A proline, paired with a threonine in a short helical stretch, sat in the midst of the site on the target, a NIPSNAP domain-containing protein from Mycobacteriales. The binder was a nanobody, numbered here sequentially rather than by an antibody scheme. Every structure and binding effect described below was a computational prediction, not a measurement.

Target sequence: MSVYQWRTYTLRDAQALRTYKDEIYPRHLSTAGEFGITLHGIWTSPDETDHRLYVLASYPDGADLESLEKAYMQSPGFHRDMEGMDPTCIMGVTATRLDPSTGSPLT

Starting nanobody: QLQLVESGGGLVQAGGSMRLSCAASGFDYTYFVGWHRQAPGKQRELVAKIFSRIIGYDDSVKGRFTISRDNTKNTVYLQMNSLKVEDTAVYYCAALALHRGIWRSYWGQGTQVTVSS

Predicted complex (target, then binder):
């Protein structure tokens, strides 16, 4: 079974969120896939004062998530994805581990 | 106590050189470290960055500024050569860093660099 995370990225302002969601984050779909990371959904709030990007990700069964995240973030693909953005515009990232519940369409 | 501490600023004549230091302490891992500057009346701008092995510079400082990292001291340096009056600014060290499973951006207090003609 895959390991799931609900991830929330807090951006400095609306401009940073637009850059991140429209130009940067979509590039991760391909590069994260090379590490076995699947991005199931990428959302923003309709509240324009909410400068957060919300992501549901999954990882290979048995993965050490912290180690895998570090390896991905050190990869050339991740660095190329981040071209055009100052990463310090990301004010914080939180992640919650999730397990599929009975009847969940994601297992 | 998570800290980024800049040092090395001061007064220098145009054409001169100066080295800034950014010492990081208390973090589990620093992914990105960058030098930003803010001149009076202007927005803060990224001038040099280091991502793992990848280094980048703003066009206005390329060829004159060099960023480097000493991992044994958890310190990033900005060597500034051929300084111009327009390089006068407060220089800030900033990092995207991991602490206790949470990634956040951290900023130093800044160090003043003044280039006189």
């Amino acid at each position: 079974m895959s390991v799931y995370q609900w991830r929330t990225y807090t951006l400095r302002d609306a401009q940073a969120l637009r850059t991140y969601k429209d130009e940067i984050y979509p590039r991760h779909l391909s590069t994260a896939g090379e590490f076995g990371i699947t991005l199931h959904g990428i959302w923003t709030s309709p509240d324009e004062t909410d400068h957060r990007l919300y992501v549901l990700a999954s990882y290979p069964d048995g993965a050490d998530l912290e180690s895998l995240e570090k390896a991905y973030m050190q990869s050339p693909g991740f660095h190329r994805d981040m071209e055009g953005m100052d990463p310090t515009c990301i004010m914080g990232v939180t992640a919650t581990r999730l397990d599929p519940s009975t009847g969940s369409p994601l297992t | 106590q998570l800290q980024l501490v800049e040092s090395g600023g001061g007064l220098v004549q145009a054409g001169g050189s100066m080295r800034l230091s950014c010492a990081a302490s208390g973090f589990d891992y620093t992914y990105f470290v960058g030098w930003h500057r803010q001149a009076p009346g202007k927005q803060r701008e990224l001038v040099a960055k280091i991502f793992s092995r990848i280094i980048g510079y703003d066009d206005s400082v390329k060829g004159r500024f060099t960023i480097s990292r000493d991992n044994t001291k958890n310190t990033v340096y900005l060597q500034m050569n051929s300084l111009k009056v327009e390089d006068t600014a407060v220089y800030y060290c900033a990092a995207l860093a991991l602490h206790r499973g949470i990634w956040r951006s951290y900023w130093g207090q800044g160090t003043q660099v003044t280039v006189s003609s």

That proline, target P87, lay against binder F32 and F51. The nanobody's CDR1 and CDR2 also met the target helices bearing M73, Q74, F78 and H79, while CDR3 formed main-chain hydrogen bonds with the target strand at M91 and V93. Each mutant was built on, and compared with, the incumbent, the best design so far.

## Mutant 1: I54Y

With I54Y in CDR2, the complex was predicted to be far more stable. Both side chains rested against target H79, and binder S52 now also met target Q74. A flat aromatic ring plausibly suited the histidine better than a branched aliphatic chain did. This mutant became the incumbent.

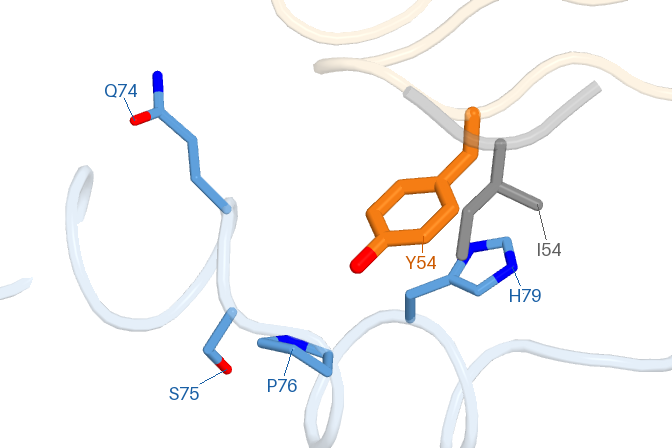
I54Y, with the old side chain in gray, the new one in orange, and target Q74, S75, P76 and H79 in blue. The close-ups each come from a single predicted structure, whose polar contacts are dashed; the discussion ignores those that don't recur across predictions.

## Mutant 2: F32M

In the CDR1 mutant F32M, the modelled interaction was strongly disfavoured. The phenylalanine had covered target P87 and T88, whereas the mutant could not be placed reliably. Methionine kept the hydrophobicity, so the missing ingredient was probably the rigid ring, a good partner for proline. F32 stayed.

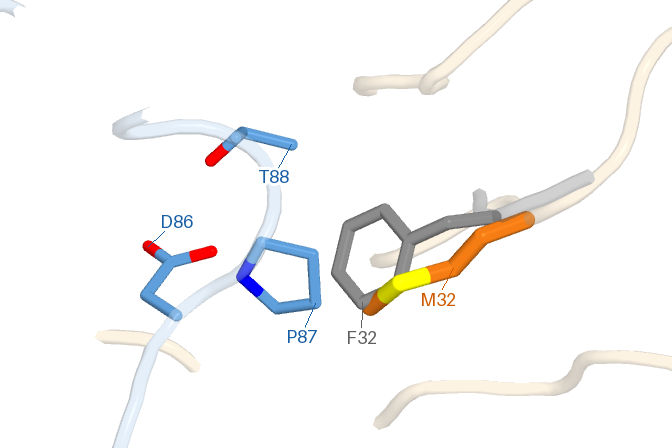
F32M beside target D86, P87 and T88.

## Mutant 3: Y29Q

Per the model, Y29Q in CDR1 probably lowered affinity. The tyrosine had lain along target K70 and hydrogen-bonded to target Q74. Glutamine only grazed the lysine and, although capable of hydrogen bonding, did not reproduce the bond. The incumbent kept Y29.

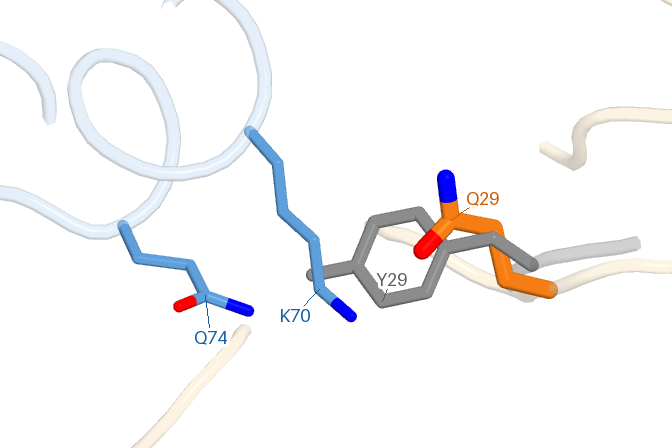
Y29Q with target K70 and Q74.

## Mutant 4: Y31V

Under Y31V, also in CDR1, predicted affinity fell sharply. The tyrosine had nestled against target M73 and F78 and hydrogen-bonded to the methionine's backbone. Valine, presumably too short for that packing and lacking a hydroxyl, gave no trustworthy model of the complex and was dropped.

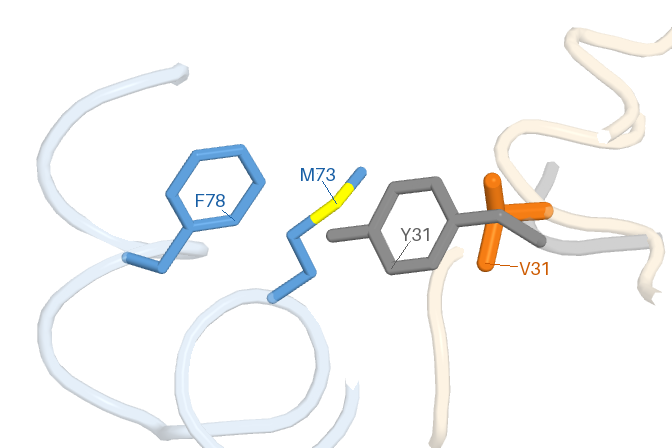
Y31V near target M73 and F78.

## Mutant 5: L96F

Making L96F in CDR3 raised the predicted binding. Leucine had only brushed target P87, T88 and I90, whereas phenylalanine settled against P87, I90 and V93. The larger side chain apparently filled a hydrophobic space that leucine had left partly empty. F96 joined Y54 in the incumbent.

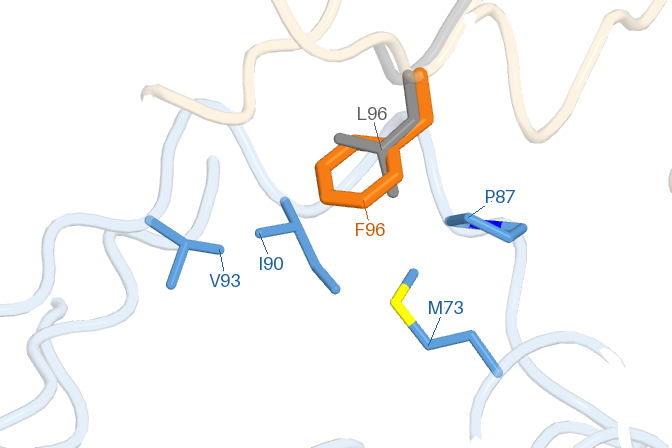
L96F among target M73, P87, I90 and V93.

## Mutant 6: Y54T

The model estimated that Y54T diminished binding. Threonine still touched target H79 and even added a hydrogen bond to it. Elsewhere, binder F51 gained target M82 and P87, while binder F96 lost target V93. The new bond seemed a poor exchange for the ring's broad surface, and Y54 remained.

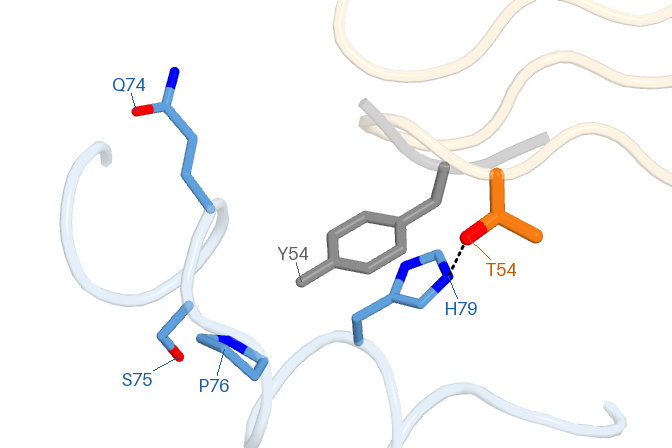
Y54T alongside target Q74, S75, P76 and H79.

## Mutant 7: F96G

Once the binder acquired F96G, the complex was expected to be much less stable. Glycine removed the side chain that had spanned target P87, I90 and V93, and no dependable binding geometry emerged. Lost packing, perhaps with a floppier CDR3, was the likely cause. The incumbent stood.

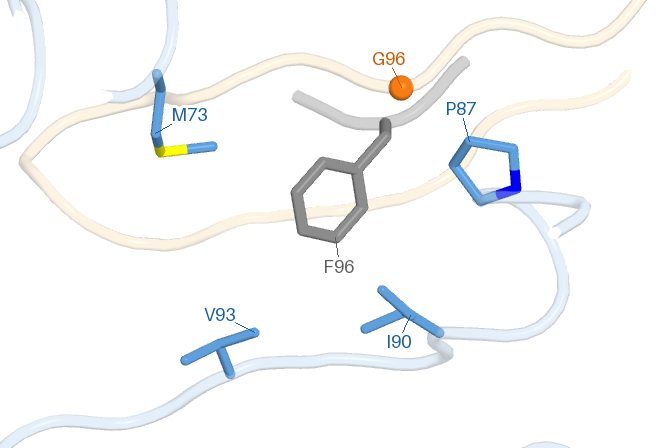
F96G with target M73, P87, I90 and V93.

## Mutant 8: S105M

With S105M in CDR3, the computed interaction was heavily disfavoured. Serine had hydrogen-bonded to the backbone of target T88 and I90. Methionine lost those bonds, though it leaned on target T88 and M91 and kept the main-chain bond to M91. Despite some new contacts elsewhere, binder F32 came off target P87 and T88, suggesting that the bulk wedged the surfaces apart. S105 was retained.

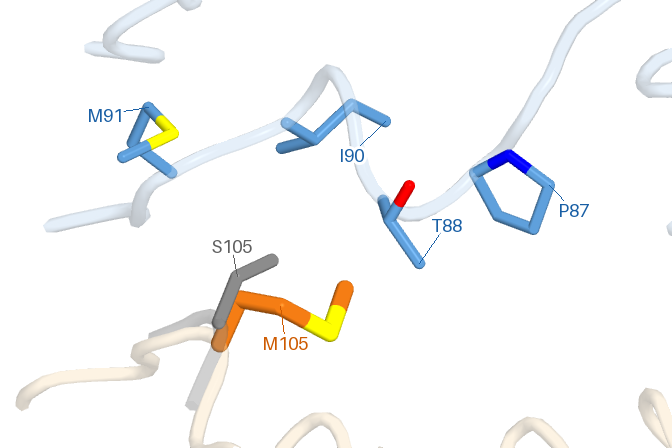
S105M next to target P87, T88, I90 and M91.

## Mutant 9: W103A

According to the model, W103A in CDR3 probably cut affinity severely. Tryptophan had covered target E69, M73 and V93 and hydrogen-bonded to the glutamate. Alanine kept only the packing and main-chain bond with V93. Binder Y31 also lost its bond to target M73 and its contact with F78, so the indole may have steadied that region too. The substitution was discarded.

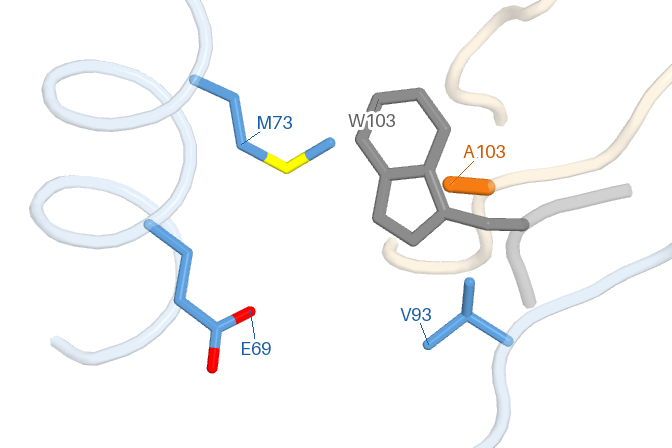
W103A facing target E69, M73 and V93.

## Mutant 10: Y54S

Under Y54S, computed affinity went down. Serine gave up the contact with target H79 and found no lasting replacement. Binder H36 picked up target T88, but binder Y31, F96 and W103 each shed contact. As with threonine, a hydroxyl without the ring appeared insufficient, and Y54 stayed.

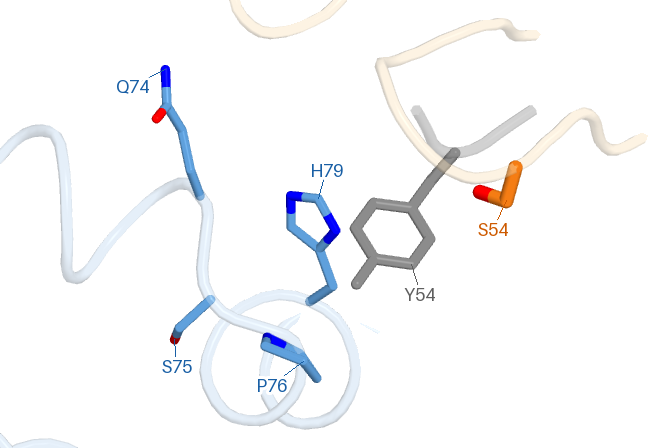
Y54S beside target Q74, S75, P76 and H79.

## Mutant 11: F32T

Introducing F32T sent predicted binding steeply down. Threonine still met target P87 but no longer reached T88, and a new hydrogen bond from binder K49 to the backbone of target M85 did not compensate. The small side chain seemed unable to cover the patch, and the incumbent was unchanged.

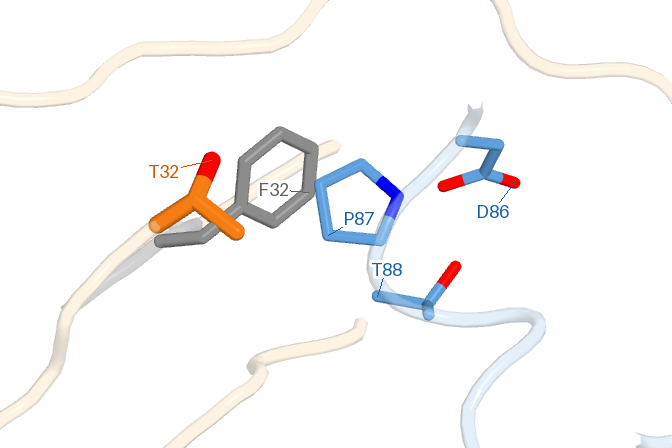
F32T near target D86, P87 and T88.

## Mutant 12: S105L

By the model's estimate, S105L greatly weakened binding. Like methionine, leucine lay against target T88 and M91 and preserved the main-chain bond, but forfeited serine's bonds to the target backbone. Binder F32 again lost target P87 and T88, reinforcing the idea that this position had little room. Serine was kept.

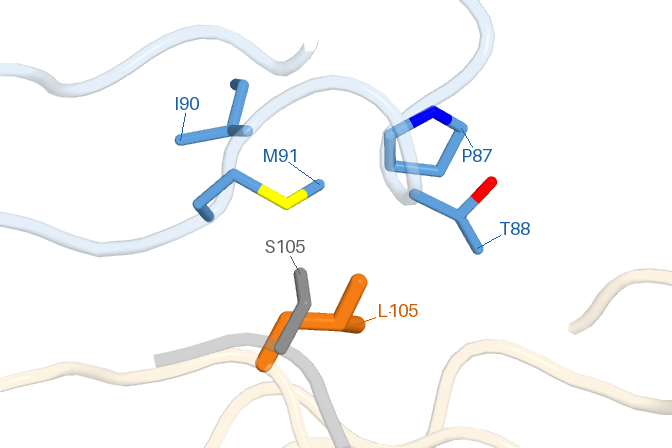
S105L with target P87, T88, I90 and M91.

## Mutant 13: F32G

Given F32G, the modelled complex was far less stable. Glycine made no persistent contact, and although binder F51 now met target M82 and P87, binder F96 lost target V93. With methionine, threonine and glycine all faring badly, the ring over target P87 and T88 looked hard to replace, and it stayed.

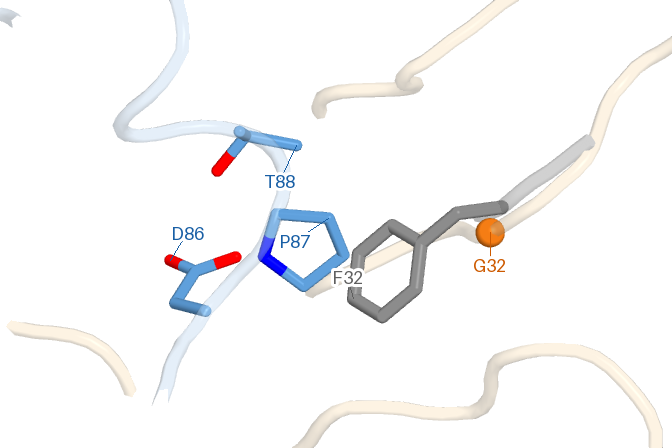
F32G alongside target D86, P87 and T88.

## Mutant 14: W103N

In the W103N mutant, the interaction was predicted to be disfavoured. Asparagine held target V93 through both packing and the main-chain bond, but lost E69 and M73. The penalty was milder than alanine's, for reasons the contacts did not make clear. W103 remained.

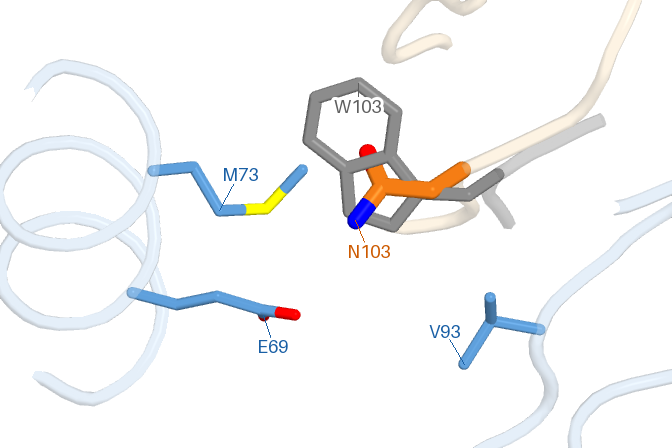
W103N beside target E69, M73 and V93.

## Mutant 15: W103Q

The model indicated that W103Q probably lowered affinity a great deal. Glutamine lay against target G92 and V93, losing E69, M73 and even the main-chain bond to V93. The nanobody shifted on the target, which may explain why this amide fared worse than the shorter asparagine. It was not carried forward.

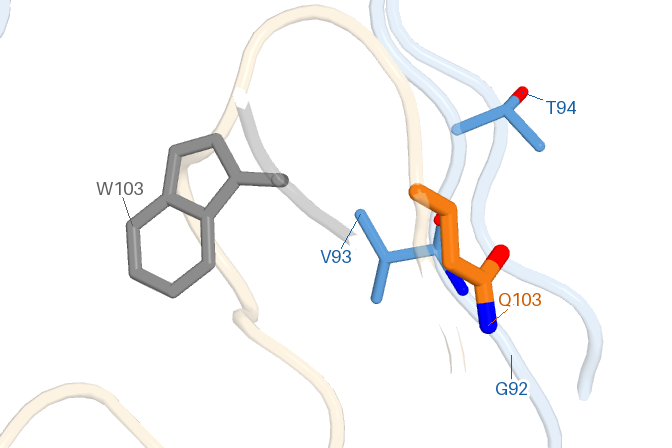
W103Q, with the old binder laid onto the new pose, near target G92, V93 and T94.

## Mutant 16: F96V

Under F96V, expected affinity dropped a long way. Valine touched target P87 and T88 but fell short of I90 and V93. Together with leucine and glycine, it suggested that this position needed enough hydrophobic bulk to extend toward the target strand. The incumbent kept F96.

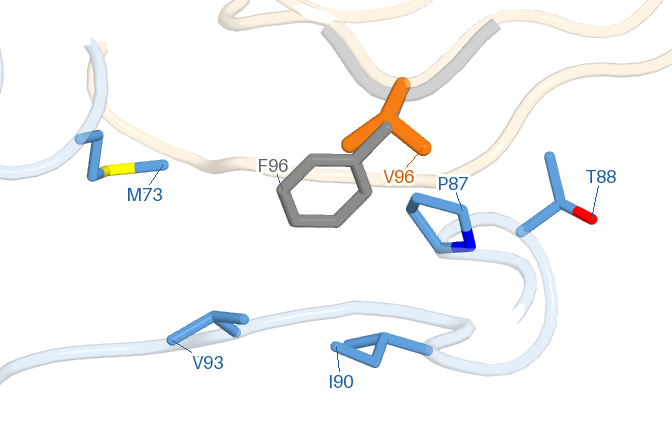
F96V among target M73, P87, T88, I90 and V93.

## Mutant 17: F51E

Making F51E in CDR2 increased the predicted binding. Phenylalanine had rested on target H79, whereas glutamate merely skimmed H79, M82 and P87. Binder Y29, Y31 and W107 gained packing against target Q74, P87 and T88, respectively, while Y31 lost its bond to target M73 and binder L46 and A94 lost contacts. The interface may have settled more comfortably, but the contacts offered no clear explanation. This mutant became the incumbent.

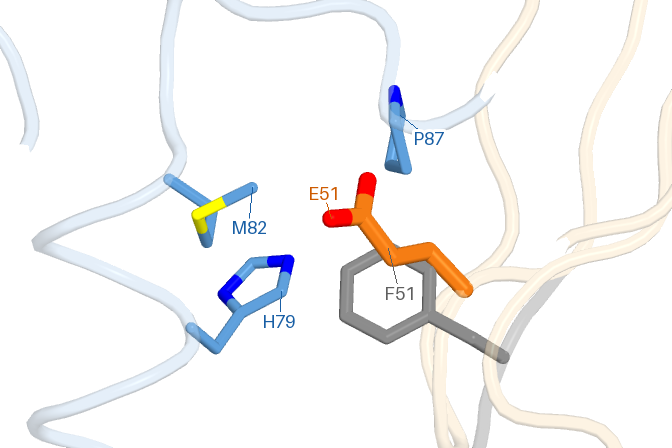
F51E with target H79, M82 and P87.

## The design and the site

The best design overall carried F51E, I54Y and L96F. It ranked far above the start, and its interface was predicted with confidence.

Final nanobody: QLQLVESGGGLVQAGGSMRLSCAASGFDYTYFVGWHRQAPGKQRELVAKIESRYIGYDDSVKGRFTISRDNTKNTVYLQMNSLKVEDTAVYYCAAFALHRGIWRSYWGQGTQVTVSS

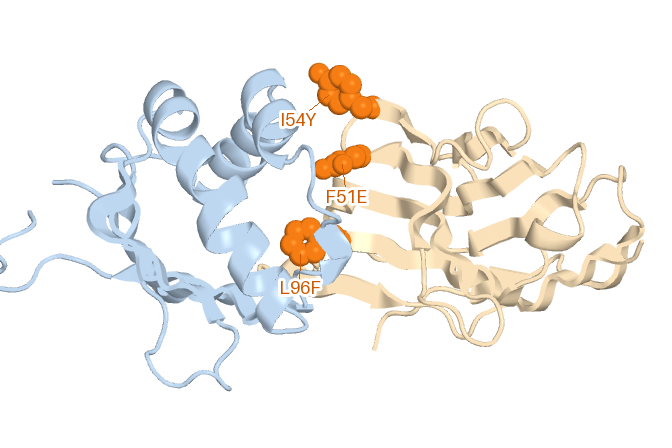
The whole final complex, with the target in pale blue, the binder in pale orange, and the side chains that differ from the start as orange spheres.

The predictions favoured an aromatic binding face. Binder F32 covered target P87 and T88, binder F96 reached target P87 and I90, and binder Y31 met target M73 and F78. Binder W103 bridged target E69, M73 and V93, while the binder's tyrosines at 29 and 54 engaged target K70 and Q74, and H79, respectively. Smaller or non-aromatic residues did worse wherever they were tried at these positions, even when they added a hydrogen bond.

Bulk was not favoured everywhere. At binder position 51, a lightly contacting glutamate outranked phenylalanine. At binder position 105, the predictions favoured a small serine bonded to the target backbone and argued against large hydrophobic side chains, which cost both those bonds and the packing of binder F32.